Minibinder design against an Actinomycetota nuclear transport factor 2 family protein

Target sequence: MSVHDDLLELERAAWKAFSSDGDSAAAFYEQVLARHVLMLLPGGLVIDDRAQIVDSMRGAPWTSFELSNERVLQLTEGSAVGAYQATARRGKSDYTALFNSTYVREGDSWRLAVHQQTPV

Starting binder sequence: RRELYEGVKAAKKAGKSPRPELREFYAEDYNSPDADEEIDELEEALAEAENEREIKIALFSYLYRA

A model of the two together, with the target as the first chain:
Amino acid sequence: MSVHDDLLELERAAWKAFSSDGDSAAAFYEQVLARHVLMLLPGGLVIDDRAQIVDSMRGAPWTSFELSNERVLQLTEGSAVGAYQATARRGKSDYTALFNSTYVREGDSWRLAVHQQTPV
Amino acid sequence: RRELYEGVKAAKKAGKSPRPELREFYAEDYNSPDADEEIDELEEALAEAENEREIKIALFSYLYRA
Repeated sequence: MSVHDDLLELERAAWKAFSSDGDSAAAFYEQVLARHVLMLLPGGLVIDDRAQIVDSMRGAPWTSFELSNERVLQLTEGSAVGAYQATARRGKSDYTALFNSTYVREGDSWRLAVHQQTPV
Repeated sequence: RRELYEGVKAAKKAGKSPRPELREFYAEDYNSPDADEEIDELEEALAEAENEREIKIALFSYLYRA
């Protein structure tokens, strides 16, 4: 399976987890986050603590999501970026953003090192 | 325009509700100008937040959990 398919499979699995209860979302990030991680979130929110990120997964799940315009940019043998647009819905809210998920190899696994959301 | 995180911190430090900042964000970034119930829930979580770490957890979990 290509790096392209691997990263997008991870991102779709992530979105399934974010659309599930908080324990499922937290468990997913426990396994997927890199040793060193940086999240750049809308509204000036920056988080670089793995435990804080995992704790943040306990919110309400999205009720639906749709990914589009998926692309992968492989930077090195051990680093690659998955990027796409996502629309996520919960209650009356409809959140659309461009996503950057930068993965690095840690052993035999791709691990999420940088995550950025840019609302559209 | 002040970023959402800084606006929420400033409001809490002043003993004021961050609701104006939240309403603007939901209208502009969530495409949801009538999201009062969701804003109520986030505002309650923010009222319980006692430090920057807890403010960030509340914002990430309610707005960007992805």

All structures and binding effects here are computed estimates that experiments would have to confirm.

Candidate 1. Judged against the starting design, L4K, Y30V, F60L and R65Q together confer greatly diminished predicted binding. The binder's Arg65 hydrogen-bonds to target backbone at Phe18, Ser20, Asp21, Met57, Gly59 and Ala60; of these bonds, glutamine keeps only the one to Met57. Val30 largely withdraws from target Ser93 to Tyr95, and Leu60 loses target Met39, while Lys4 keeps its backbone bond. The shorter side chains probably share the blame.

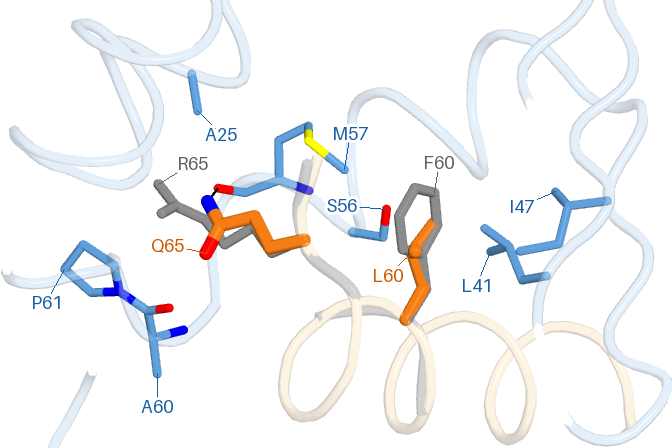
R65Q and F60L near target Leu41, Ile47, Ser56 and Met57, with old side chains gray, new ones orange and target residues blue. Dashes in these pictures mark polar contacts in a single prediction; the text follows the consensus of the predictions, so the two can differ.

Candidate 2. With S32N in place, predicted binding falls. In this binder loop, asparagine adds packing on target Lys92 and a hydrogen bond to Ser93. Elsewhere, however, the binder's Glu38 and Leu4 lose their bonds to the backbone of target Lys92 and Gly43, respectively, which may outweigh the local gain.

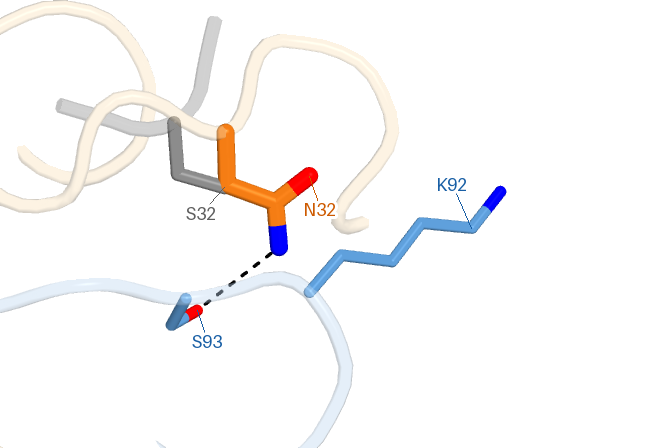
S32N beside target Lys92 and Ser93.

Candidate 3. The interaction made by the E3Q, L4Y, D29W and K56I variant is predicted to lose much of its strength against the working design, still the starting sequence. The original binder residues 3 and 4 meet target Gly43, and Lys56 lies along target Leu45 to Ile47. The variant cannot be placed reliably on the target, so contacts cannot explain the loss.

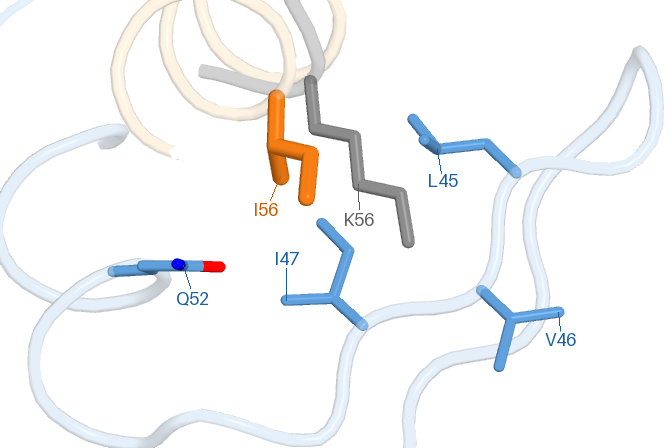
K56I with target Leu45, Val46, Ile47 and Gln52.

Candidate 4. Once K56A is introduced, the binder is expected to hold the target more loosely. Lysine, in the binder's fourth helix, packs against target Leu45 and Ile47 and hydrogen-bonds to the backbone of Val46. Alanine only grazes this strand, suggesting that the position needs length and a polar tip.

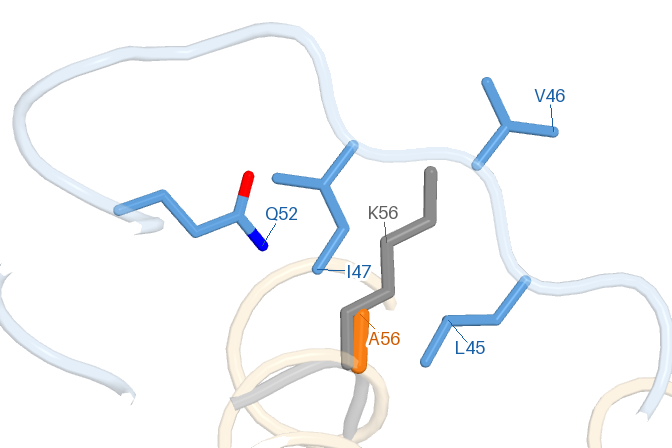
K56A with target Leu45, Val46, Ile47 and Gln52.

Candidate 5. The mutations are E3R, Y5F, Y30F and S61W, and predicted affinity is greatly worsened. Both new phenylalanines keep the contacts of the tyrosines they replace. Arg3 gives up packing on target Gly43 and Gly44, and bulky Trp61 leaves target Ser56 for Arg58 and Gly59. These two are the likelier causes, though neither is tested alone.

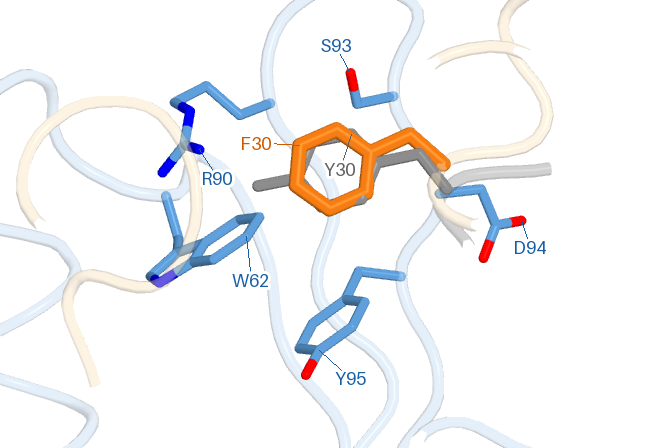
Y30F near target Ser93, Asp94 and Tyr95.

Candidate 6. The E38D variant is predicted to be an equivalent binder. The shorter acid, in the binder's third helix, trades a hydrogen bond to the backbone of target Lys92 for one to Ser93. The exchange appears even, and the working design keeps Glu38.

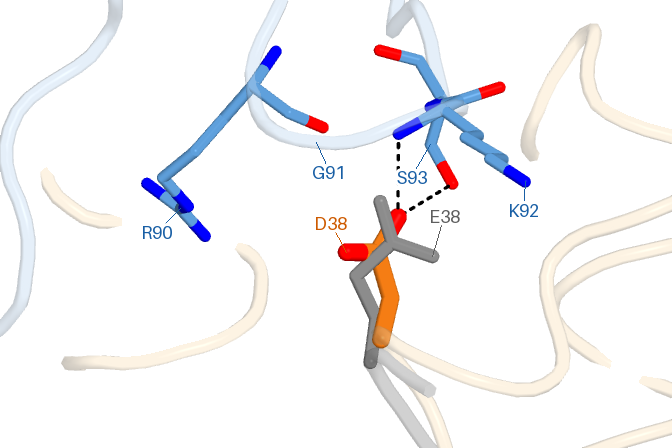
E38D beside target Arg90 to Ser93.

Candidate 7. Judged against the working design, Y30F, S32N, F60H and Y64F confer improved predicted binding. His60 loses target Met39 but keeps the packing on Leu41, Ile47, Ser56 and Met57, and its polar ring adds a hydrogen bond to Ser56. Phe64 gives up tyrosine's bond to the backbone of target Pro42 and its contact with Leu45, settling among Leu41, Pro42 and Tyr95, a plausible home for a nonpolar ring. Phe30 preserves the old contacts, and Asn32 again bonds to target Ser93. No single mutation can be credited, especially as S32N alone is unfavorable. All four are carried forward.

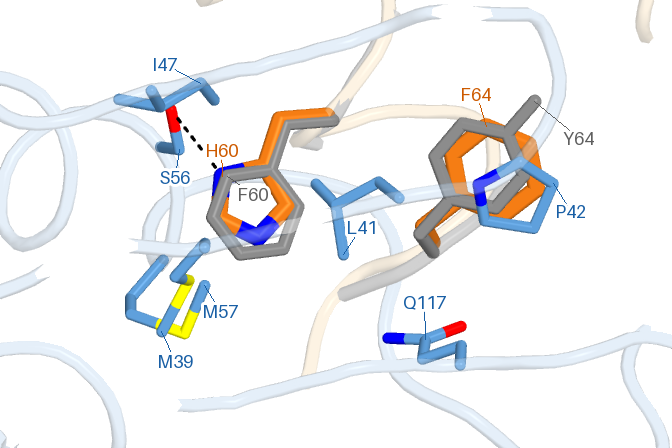
F60H and Y64F among target Leu41, Pro42, Ile47, Ser56 and Met57.

Candidate 8. With K56Q and I57Y in place, predicted binding stays about level. Gln56 reproduces lysine's packing and its bond to target Val46, so reach and a hydrogen-bond donor may matter more than charge. Tyr57 adds contact with target Ser56, while the binder's Arg53 switches its salt bridge from target Asp55 to Asp49. Neither mutation is kept.

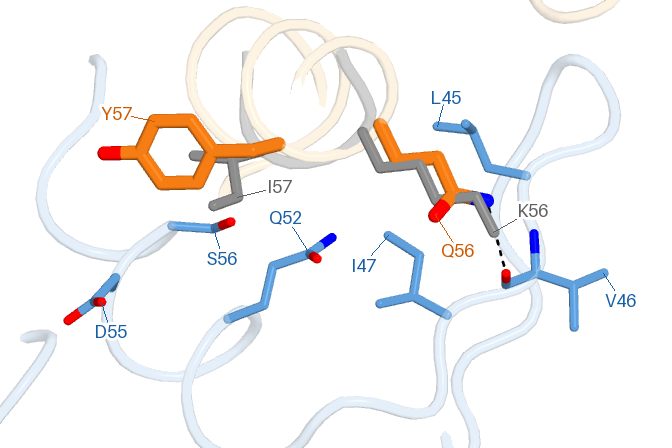
K56Q and I57Y along target Leu45 to Ile47, Gln52, Asp55 and Ser56.

Candidate 9. The interaction made by the A66D variant is predicted to keep roughly the strength of the working design. At the binder's C terminus, alanine packs on target Trp15 and Phe18. Aspartate loses Trp15 but bonds to target Gln117 and, through its backbone, Tyr29. The cost of placing a charge among aromatic residues may cancel these gains, and Ala66 stays.

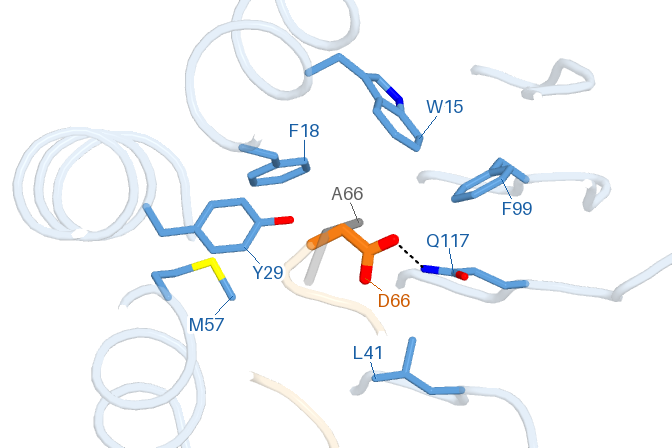
A66D near target Trp15, Phe18, Tyr29 and Gln117.

Candidate 10. Once F25L, E38D, R53Y and F64M are introduced, the binder is expected to bind more loosely. Leu25 loses phenylalanine's packing on target Pro42, and Tyr53 still meets target Gln52 but cannot form arginine's salt bridge with Asp55. Met64 retains the ring's partners, and residue 38 is marginal either way. The lost packing and charge pair are plausible causes.

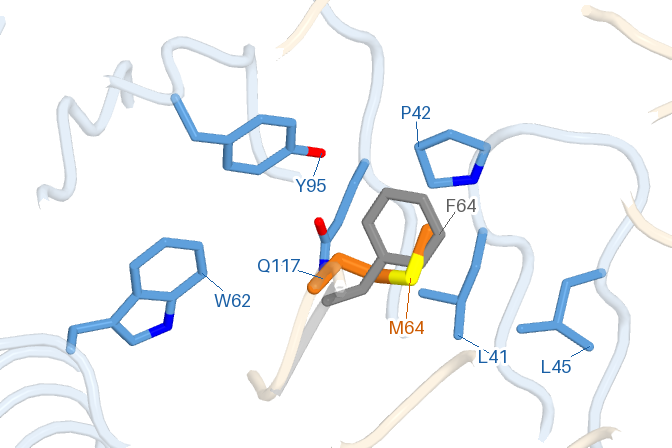
F64M among target Leu41, Pro42, Tyr95 and Gln117.

Candidate 11. The mutations are R53E, S61R, R65F and A66V, and predicted affinity is worsened. Glu53 loses the salt bridge to target Asp55 and brings a like charge close to Asp49, although Arg61 now pairs with Asp55. Phe65 packs broadly but lacks arginine's side-chain hydrogen bonds, and Val66 rests on target Phe18 and Trp62. Repulsion may contribute, but the four effects cannot be separated.

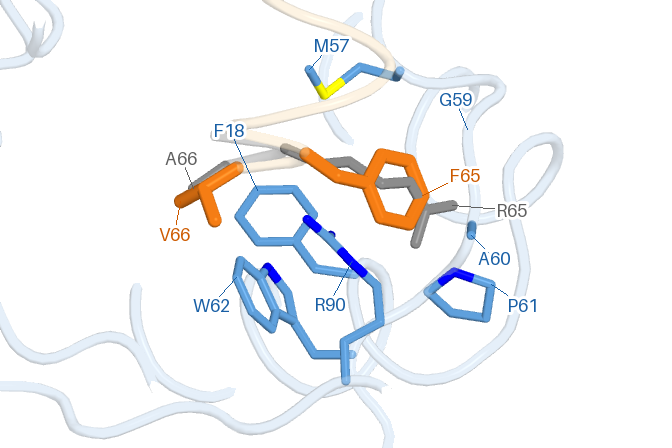
R65F and A66V near target Phe18, Met57 and Gly59 to Trp62.

Candidate 12. The D29I and E38D variant is predicted to be an improved binder. In the binder's second helix, Asp29 only skims target Tyr95 and Pro119, whereas isoleucine packs against both, as suits a nonpolar side chain beside two rings. Asp38 makes little contact, and E38D is neutral by itself in the starting design, so Ile29 is the likelier source of the gain. Both mutations enter the working design.

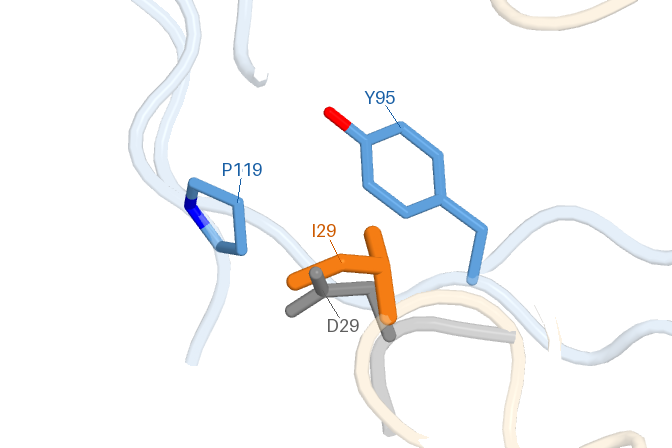
D29I against target Tyr95 and Pro119.

Candidate 13. Judged against the working design, A66S confers improved predicted binding and is carried forward. Serine keeps alanine's packing on target Phe18 and adds a hydrogen bond to Gln117, while the binder's Arg65 regains its bond to the backbone of target Gly59. Aspartate also reaches Gln117 in candidate 9, without benefit, so the advantage may lie in making that bond with a small, uncharged group.

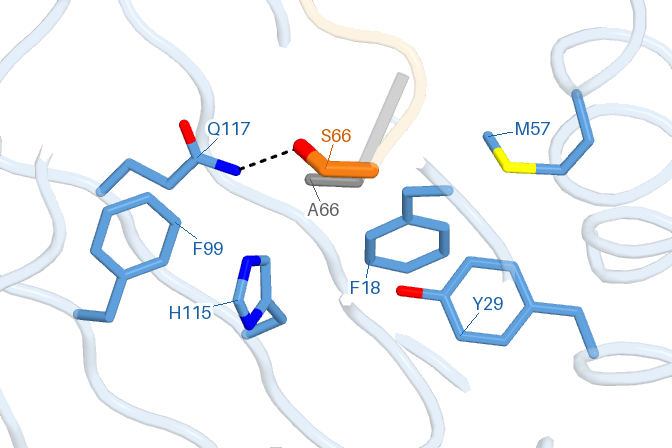
A66S near target Phe18, Tyr29, His115 and Gln117.

Candidate 14. With I29L and R65Y in place, predicted binding stays about level. Leu29 keeps target Pro119 and exchanges Tyr95 for Pro42. Tyr65 replaces arginine's side-chain hydrogen bonds with one to the backbone of target Gly22, and spreads its packing to Phe18, Ala25 and Trp62. A large ring with a polar tip seems able to compensate, though the working design retains Ile29 and Arg65.

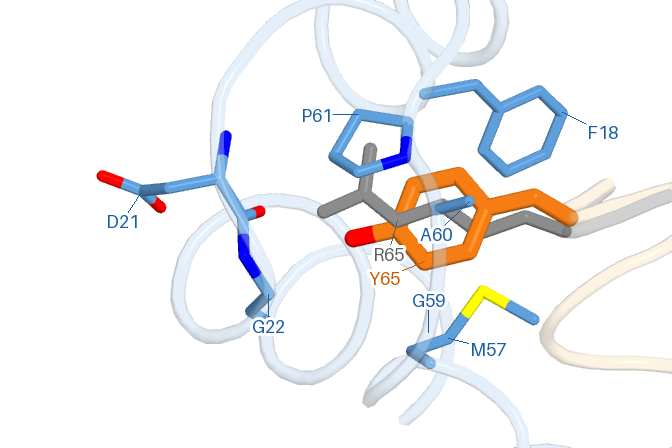
R65Y near target Phe18, Gly22, Met57 and Gly59 to Pro61.

Candidate 15. The interaction made by the L63V and F64K variant is predicted to be far weaker than that of the working design. Phe64 packs on target Leu41, Pro42, Leu45 and Tyr95; lysine keeps only Tyr95 and also loses the backbone bond to target Trp62. Val63 loses its backbone bond to target Arg90. Replacing a ring with a charge at this hydrophobic site is probably the larger problem.

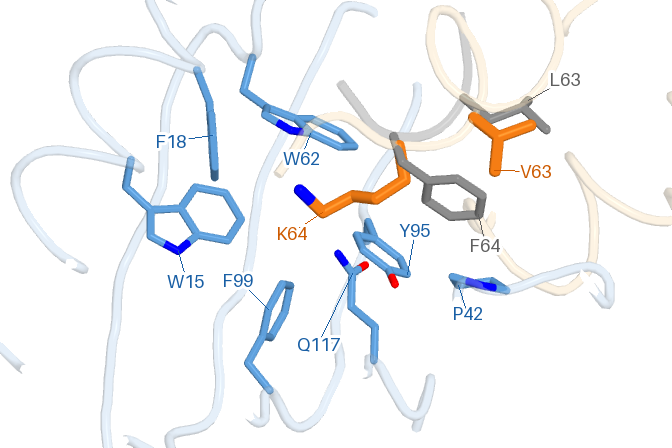
F64K and L63V with target Pro42, Trp62, Tyr95 and Gln117.

Candidate 16. Once I29K, F30L, Y62E and L63V are introduced, the binder is expected to bind more loosely. Lys29 loses its packing on target Tyr95, and Leu30 no longer covers target Ser93. Glu62 and Val63 both keep their backbone bonds to target Arg90, so the thinner packing from the second helix is the more visible explanation.

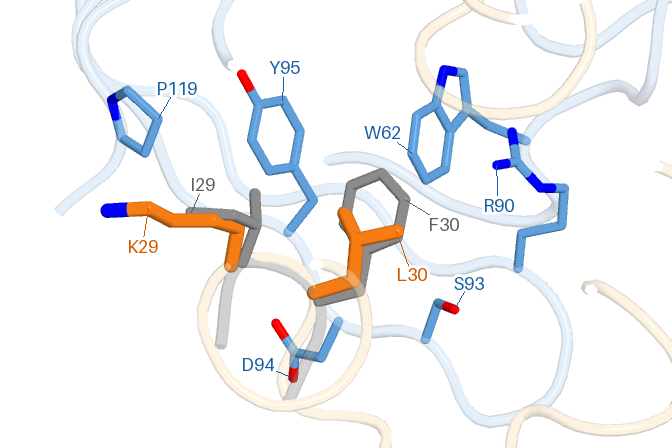
F30L and I29K near target Ser93 to Tyr95 and Pro119.

Candidate 17. The mutations are L59F and F64T, and predicted affinity is worsened. Phe59 packs on target Leu45 just as leucine does. Thr64 keeps target Pro42 and Tyr95 but loses Leu41 and Leu45, which suggests that it is too small and polar to fill the space the ring occupies.

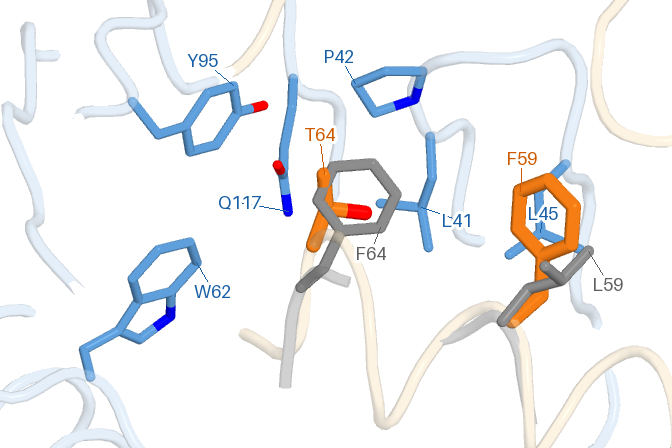
F64T and L59F among target Leu41, Pro42, Leu45 and Tyr95.

Candidate 18. The E3R, L4R, L59F and S61D variant is predicted to be a greatly impaired binder. The two arginines lose packing on target Gly43 and Gly44, although residue 4 keeps its backbone bond. Asp61 shifts a hydrogen bond from the backbone of target Ser56 to that of Arg58. Phe59 still meets target Leu45, but the binder's Phe64 no longer does. These modest changes do not fully explain so large a drop.

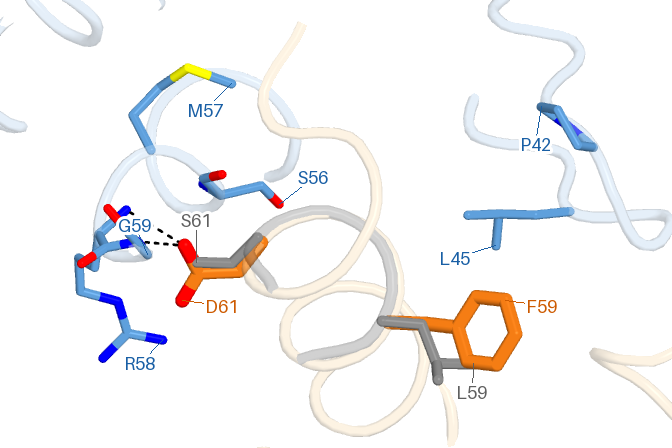
S61D and L59F near target Leu45 and Ser56 to Gly59.

The best design is candidate 13, which carries D29I, Y30F, S32N, E38D, F60H, Y64F and A66S. It is predicted to bind far better than the starting design, and its interface is modelled with confidence.

Final binder sequence: RRELYEGVKAAKKAGKSPRPELREFYAEIFNNPDADEDIDELEEALAEAENEREIKIALHSYLFRS

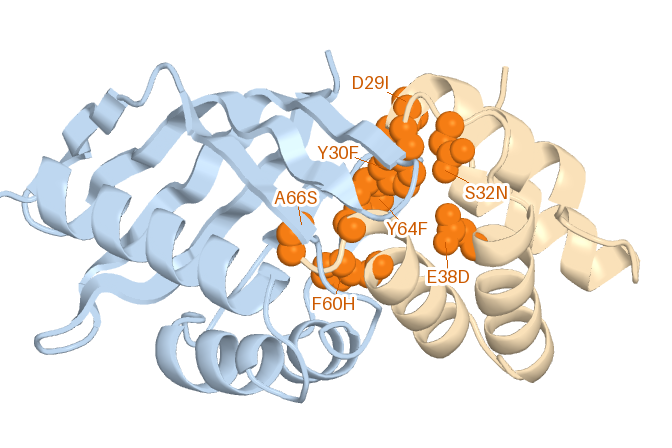
The final complex, with the target pale blue, the binder pale orange and the side chains that differ from the start as orange spheres.

The predictions favor an interface carried mainly by the binder's fourth helix and tail. Position 56 suits a long hydrogen-bond donor along target Leu45 to Ile47, and Arg53 supplies a positive partner for target Asp55. His60 combines packing with a bond to target Ser56, and Phe64 covers the hydrophobic patch of target Leu41, Pro42, Leu45 and Tyr95. Position 65 suits a large side chain with a polar tip, arginine or possibly tyrosine, and position 66 a small, neutral serine that reaches target Gln117. On the second helix, the favored residues are Phe25 against target Pro42, a nonpolar residue at 29 against Pro119, and an aromatic ring at 30 over Ser93 and Tyr95.

The predictions disfavor alanine at binder position 56. They also argue against an acid at 53, lysine or threonine at 64, smaller residues at 30, and replacing Glu3 or Ser61, although these warnings come from combined mutations and are less certain. An added hydrogen bond does not ensure better predicted binding, so each should be weighed against the contacts lost elsewhere.